Biochemist: The target is a peptidase M24 domain-containing protein from Pseudomonadota: MKGRRGPDMAACAAAAKTLFDRVEAHWRDTRCSGVALYDFAHAEAKALGWQLNLDIKGHRVSDFPHAIYRAGDLGDYLERPNGGLWILEIQIAHPHKPYGAFYEDLLV

The starting design is a 68-residue minibinder: PPSPEALRALREAKIRILRHGKVYVFPLDEDSPEYRRVRAEIHRESDERFAAAEALHRAFWRRYRRAQ

In silico complex, binder last:
Amino acid sequence: MKGRRGPDMAACAAAAKTLFDRVEAHWRDTRCSGVALYDFAHAEAKALGWQLNLDIKGHRVSDFPHAIYRAGDLGDYLERPNGGLWILEIQIAHPHKPYGAFYEDLLV
Amino acid sequence: PPSPEALRALREAKIRILRHGKVYVFPLDEDSPEYRRVRAEIHRESDERFAAAEALHRAFWRRYRRAQ
Repeated sequence: MKGRRGPDMAACAAAAKTLFDRVEAHWRDTRCSGVALYDFAHAEAKALGWQLNLDIKGHRVSDFPHAIYRAGDLGDYLERPNGGLWILEIQIAHPHKPYGAFYEDLLV
Repeated sequence: PPSPEALRALREAKIRILRHGKVYVFPLDEDSPEYRRVRAEIHRESDERFAAAEALHRAFWRRYRRAQ
């Protein structure tokens, strides 16, 4: 259940979506690793004035039969994450106030 | 092996299930009931999508194997 949002929380929600879109574009436009993708996310969050939660690093969607060997978090993945296999997760916090926002979606 | 067309259709169907695109907002106090409810909602909705995509995947391969 979501509570009602005030203007500051609405700005946080919009920033999470904006950050997600920039990170997704970076992934699409480069051949970067998952590690490099989250390094980019960290820098972009700072540029937008928000704190990225560094413990929220995305995850792989299992493709049977590929589920046998889990690849771990997206942010720890040393190779280019292929489309259709990975969930990009973005969680940010206001730098001074006790609230945050989360957005996730499949990289396609 | 399944045809390229069948494999593309499977992939596209799984993508339609897995795409979600929802923003969640919450207090950052991880001990608060509100934070816990939001995190539980996120995890539950994610698990539902993954289970649906996995079910679709398994059904496709069951049908293919029976036709062999």

How does it sit?

Structural biologist: Its strand around Y24 and F26 pairs with the target strand carrying G100 and F102. From the binder's first helix, I15 and L18 meet a hydrophobic patch of target V61, L106 and V108. Its second helix rests I42 against target F102 and F50 against target H59, V61 and I87. Binder K14, R19 and R49 form salt bridges with target D63, D105 and E104, respectively. All structures and binding changes here are computed predictions, not observations. From now on, residues are the binder's unless I call them the target's.

Biochemist: What do the substitutions I15F and I42M do?

Structural biologist: The design ranks worse than the start. F15 adds a contact with target G84 and M42 still touches target F102, but G21 loses its backbone hydrogen bond to target D105. Either replacement may fit less comfortably than isoleucine.

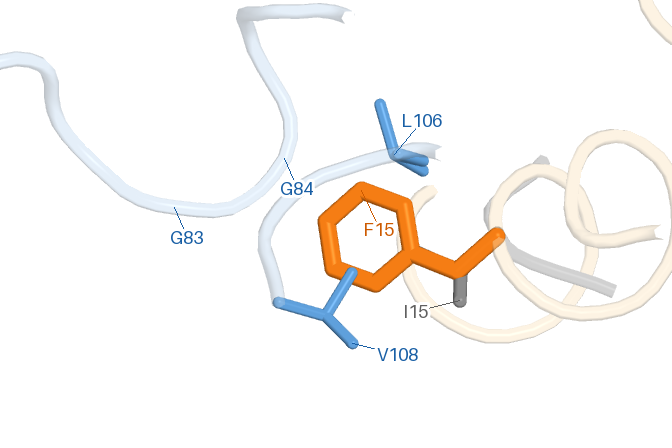
I15F, with the old side chain in gray, the new in orange, and target G83, G84, L106 and V108 in blue. Each close-up shows one of several predicted models, with close polar atoms joined by dashes; the description keeps to bonds found in a majority of the models.

Biochemist: And E41Q with I42S?

Structural biologist: Predicted binding is far weaker. Position 41 has no steady target contact either way, whereas S42 only grazes target F102. Losing hydrophobic cover for that ring is the likely cost, though K14's salt bridge also disappears.

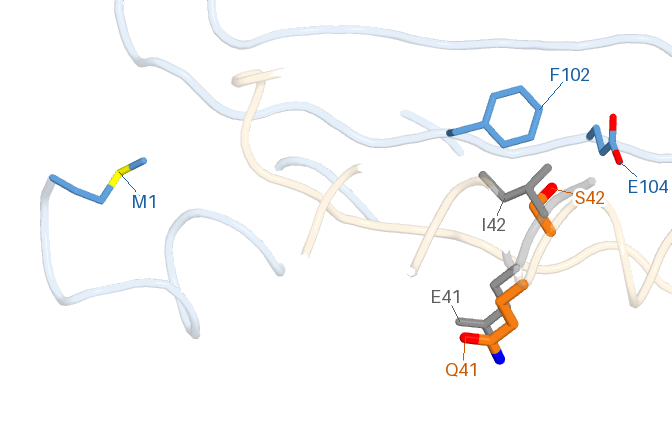
I42S and E41Q, with target M1, F102 and E104.

Biochemist: What about Y24R and I42V?

Structural biologist: That is a poorer predicted binder. R24 preserves the backbone pairing with target F102 but loses tyrosine's packing against it. The smaller V42 still reaches that residue. Strand pairing may need support from the side chains.

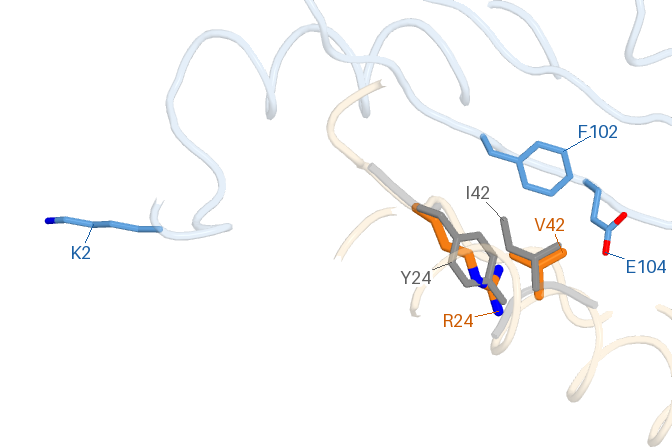
Y24R and I42V, with target K2, F102 and E104.

Biochemist: How do V23T and H57L fare?

Structural biologist: They rank about the same, so the start remains the current lead. In the loop, the more polar T23 keeps target A13 but loses target Y103. On the second helix, L57 trades a hydrogen bond to target F64's backbone for broader packing around it. Gains and losses may cancel.

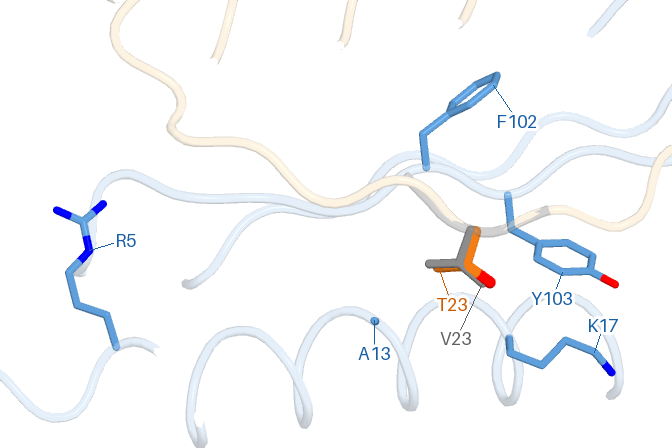
V23T, with target R5, A13, K17, F102 and Y103.

Biochemist: What happens with F26E and F50L?

Structural biologist: They are expected to reduce affinity. E26 keeps the strand pairing and hydrogen-bonds to target Q91, but gives up the ring's broad contact with the target strands. L50 retains only target V61. Lost packing at either site could be responsible.

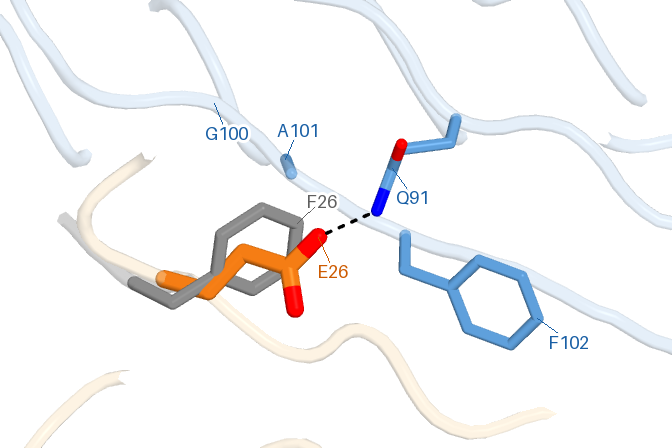
F26E, with target Q91, G100, A101 and F102.

Biochemist: And Y24F with F50Y?

Structural biologist: This design ranks worse. Both rings keep their packing, and the Y50 hydroxyl bonds to target H59. S46 gains a hydrogen bond to target E104 while K14 loses its salt bridge, so the contacts offer no clear explanation.

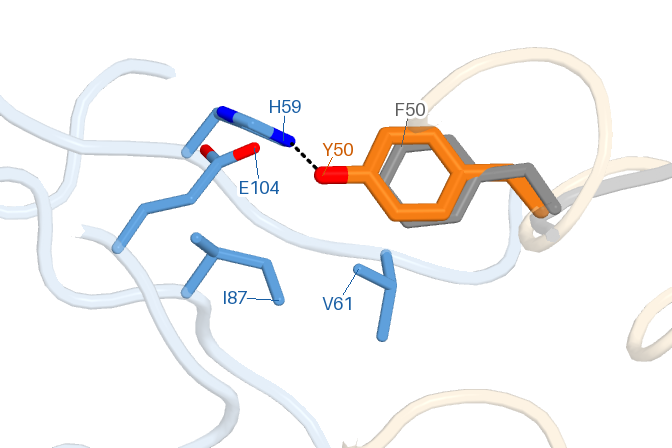
F50Y, with target H59, V61, I87 and E104.

Biochemist: What about I15L and E41V?

Structural biologist: Predicted binding is weaker. V41 makes no lasting contact, and L15 loses target V108. K14, L18 and V23 also shed contacts, suggesting that leucine's different branching may unsettle the first helix and adjoining loop.

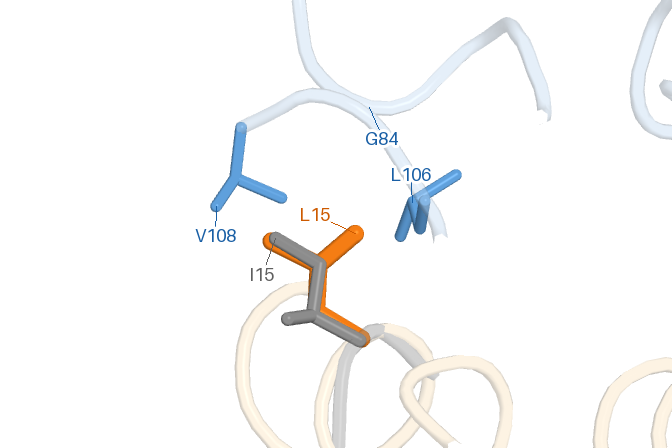
I15L, with target G84, L106 and V108.

Biochemist: How about K22P with H57T?

Structural biologist: The pair makes a poorer predicted binder. P22 reaches target K2, and T57 lies against target F64 and P65 without histidine's hydrogen bond. G21 also loses its bond to target D105, perhaps because proline constrains the loop.

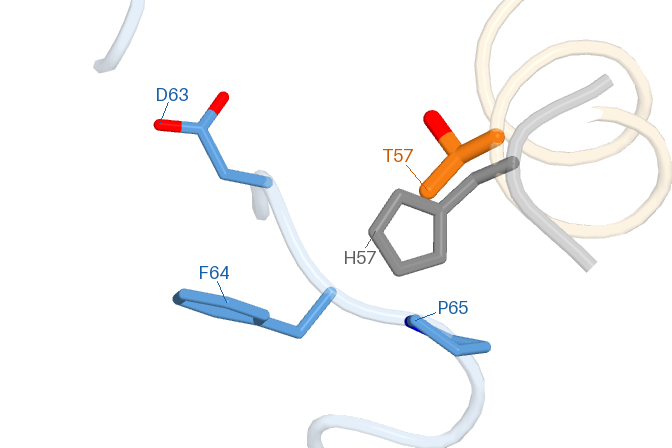
H57T, with target D63, F64 and P65.

Biochemist: What comes of Y24A and L28M?

Structural biologist: The design ranks worse. Like arginine, alanine at 24 keeps the backbone bond but loses packing with target F102, again suggesting that a ring helps. M28, just past the strand, loses target G100, and the K14 and R49 salt bridges go.

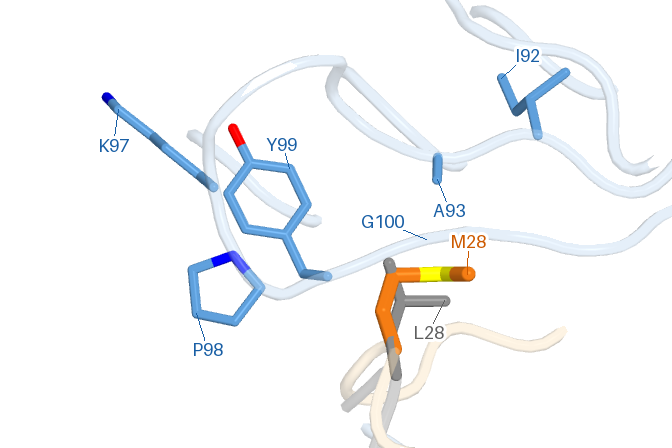
L28M, with target A93, P98, Y99 and G100.

Biochemist: And H20N with L28F?

Structural biologist: This ranks better and becomes the current lead. In the loop, N20 keeps the backbone bond to target D105 and adds contact with target E104. F28 keeps its backbone bond to target P98 but loses leucine's packing. That points toward N20, although neither substitution is isolated.

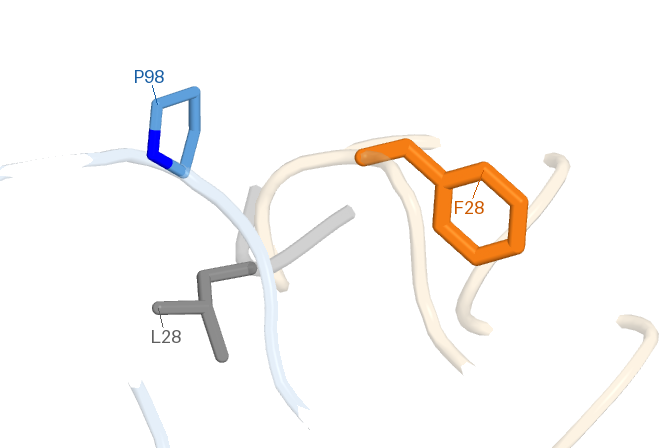
L28F near target P98, with the old binder laid onto the new pose.

Biochemist: From there, what do R11N and K22M do?

Structural biologist: They are expected to reduce affinity. On the first helix, the shorter N11 loses arginine's hydrogen bond to target G83's backbone. M22, like lysine, only skims the target and seems to offer little in return.

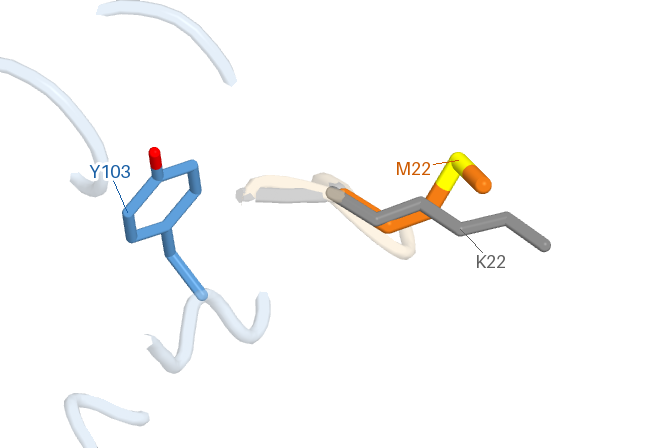
K22M, with target Y103.

Biochemist: And R11N with K22D?

Structural biologist: Predicted binding is again weaker. D22 forms a salt bridge with target K2 and N11 meets target F64, but the bond to target G83 is gone, and F50 loses target H59 and I87. R11N is the shared suspect, though it never appears alone.

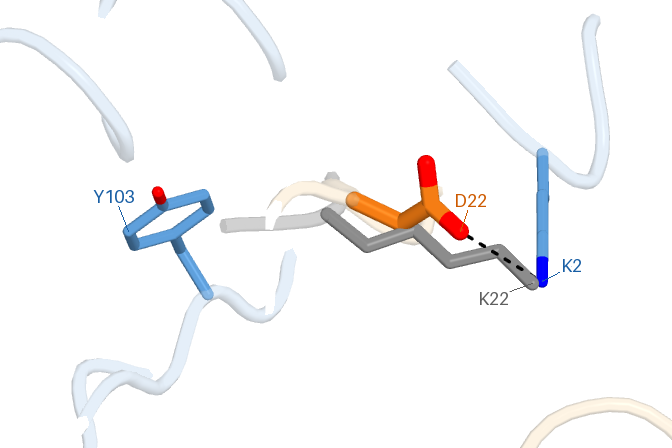
K22D, with target K2 and Y103.

Biochemist: What about F28L and F50E?

Structural biologist: That is a better predicted binder and becomes the current lead, carrying H20N and F50E. Restored L28 nestles against target A93, P98, Y99 and G100. E50 hydrogen-bonds to target H59 while still touching target V61. Either could help, but Y50 bonded to the same histidine in a poorer design, so that bond guarantees nothing.

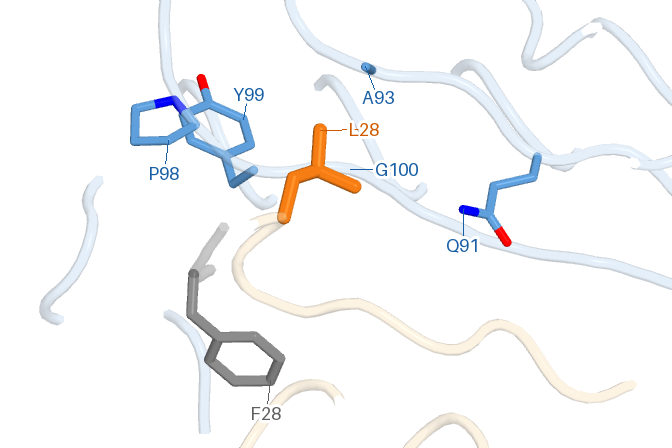
F28L near target Q91, A93, P98, Y99 and G100, with the old binder laid onto the new pose.

Biochemist: How do K22D and R39M compare?

Structural biologist: Predicted binding is essentially unchanged, and neither is kept. D22 again pairs with target K2, while M39, on the second helix, loses arginine's hydrogen bond to target Q91. One may offset the other.

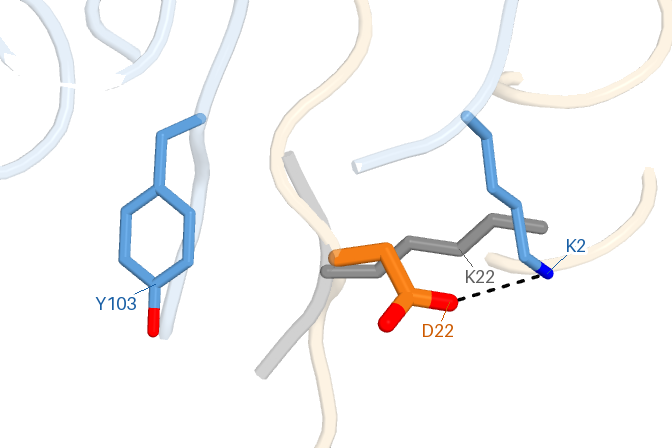
K22D, with target K2 and Y103.

Biochemist: And G21D with R39F?

Structural biologist: They are expected to enhance affinity, and both join the current lead. F39 replaces the hydrogen bond to target Q91 with packing, plausibly because a ring suits that flat amide. D21 hardly meets the target, but nearby R19 gains contact with target L106 and V108, and N20 adds a backbone bond to target Y103. The benefit could come from the ring, a better-seated loop, or both.

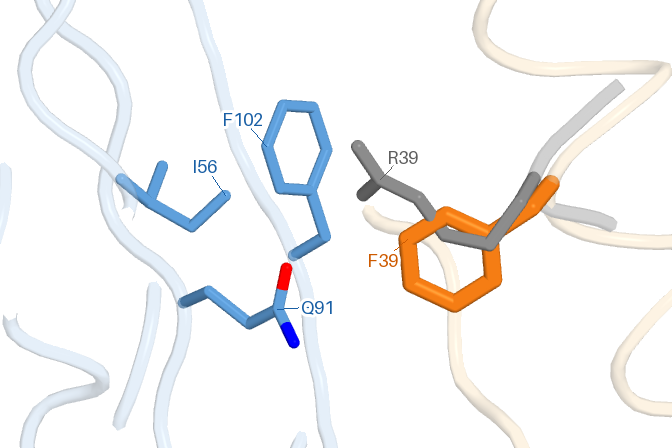
R39F, with target I56, Q91 and F102.

Biochemist: What do I15M and E54R do?

Structural biologist: The design ranks about level, so the current lead stays. M15 exchanges target V108 for target G84, and position 54 remains peripheral. K14 and H57 gain polar bonds to target D63 without evident net benefit.

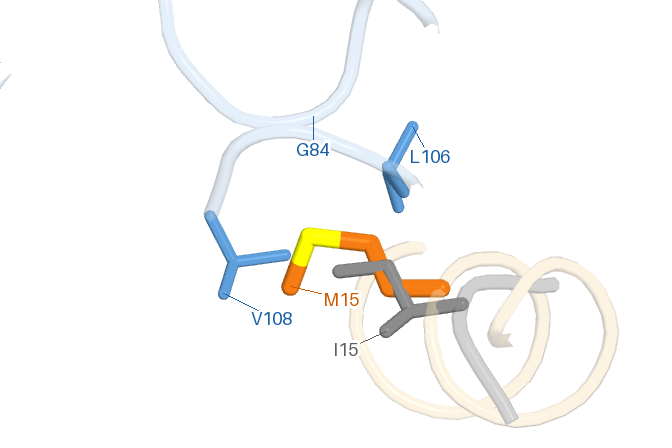
I15M, with target G84, L106 and V108.

Biochemist: How about L18F and E34A?

Structural biologist: Predicted binding is much weaker. F18 still meets target V61 and L106, but A34 removes the second helix's salt bridge to target R5. R49's salt bridge and E50's bond to target H59 also go. The lost charge, the bulkier ring, or both may be responsible.

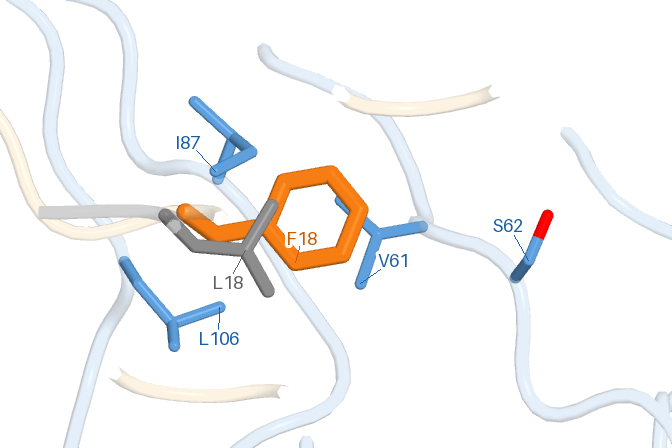
L18F, with target V61, S62, I87 and L106.

Biochemist: And L18Q with R19M?

Structural biologist: It ranks far worse. The binder cannot be placed reliably, so its contacts are unknown. Chemically, glutamine would bring a polar group to a hydrophobic patch, and methionine cannot replace the salt bridge to target D105.

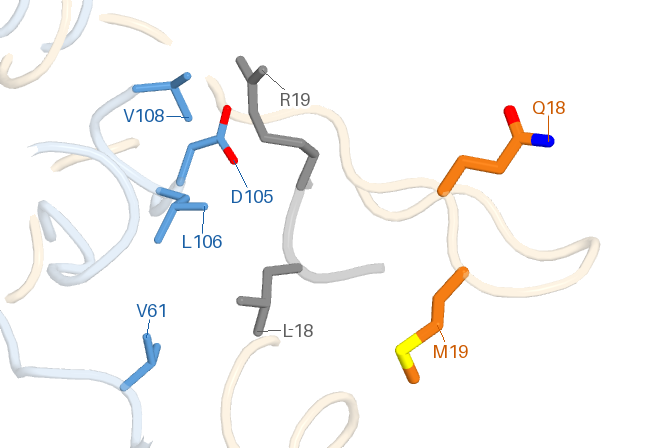
L18Q and R19M laid onto the earlier design's pose, with target V61, D105, L106 and V108.

Biochemist: Which design is best overall?

Structural biologist: The one carrying H20N, G21D, R39F and F50E, which ranks far better than the start and has a confidently predicted interface: PPSPEALRALREAKIRILRNDKVYVFPLDEDSPEYRRVFAEIHRESDEREAAAEALHRAFWRRYRRAQ

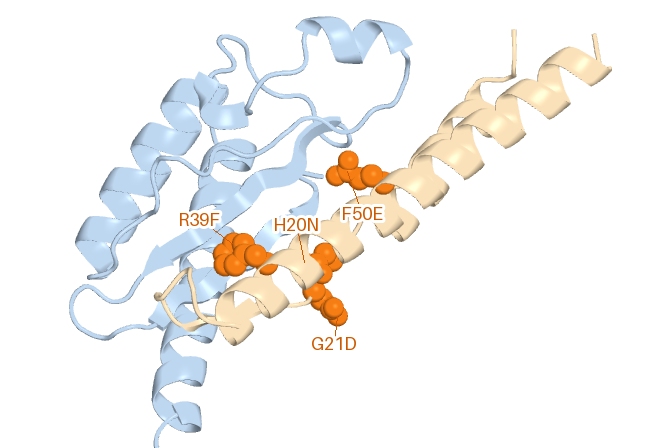
The final complex, with the target pale blue, the binder pale orange, and side chains that differ from the start as orange spheres.

Biochemist: So what does this target want from a binder?

Structural biologist: The predictions favor a paired strand surrounded by well-fitted hydrophobic side chains: aromatic Y24 and F26, plus I42, around target F102; L28 beside target A93 and P98; and I15 and L18 on the patch around target L106. They also favor keeping R11 near target G83 and matching charges, with R19, R49 and E34 facing target D105, E104 and R5. The best combination adds N20 and D21 in the loop, F39 against target Q91, and E50 beside target H59.

Because the substitutions come in pairs, individual preferences remain inferences. Still, the predictions argue against shrinking I42, removing the strand's rings, making L18 polar or bulkier, or giving up R11, R19 or E34.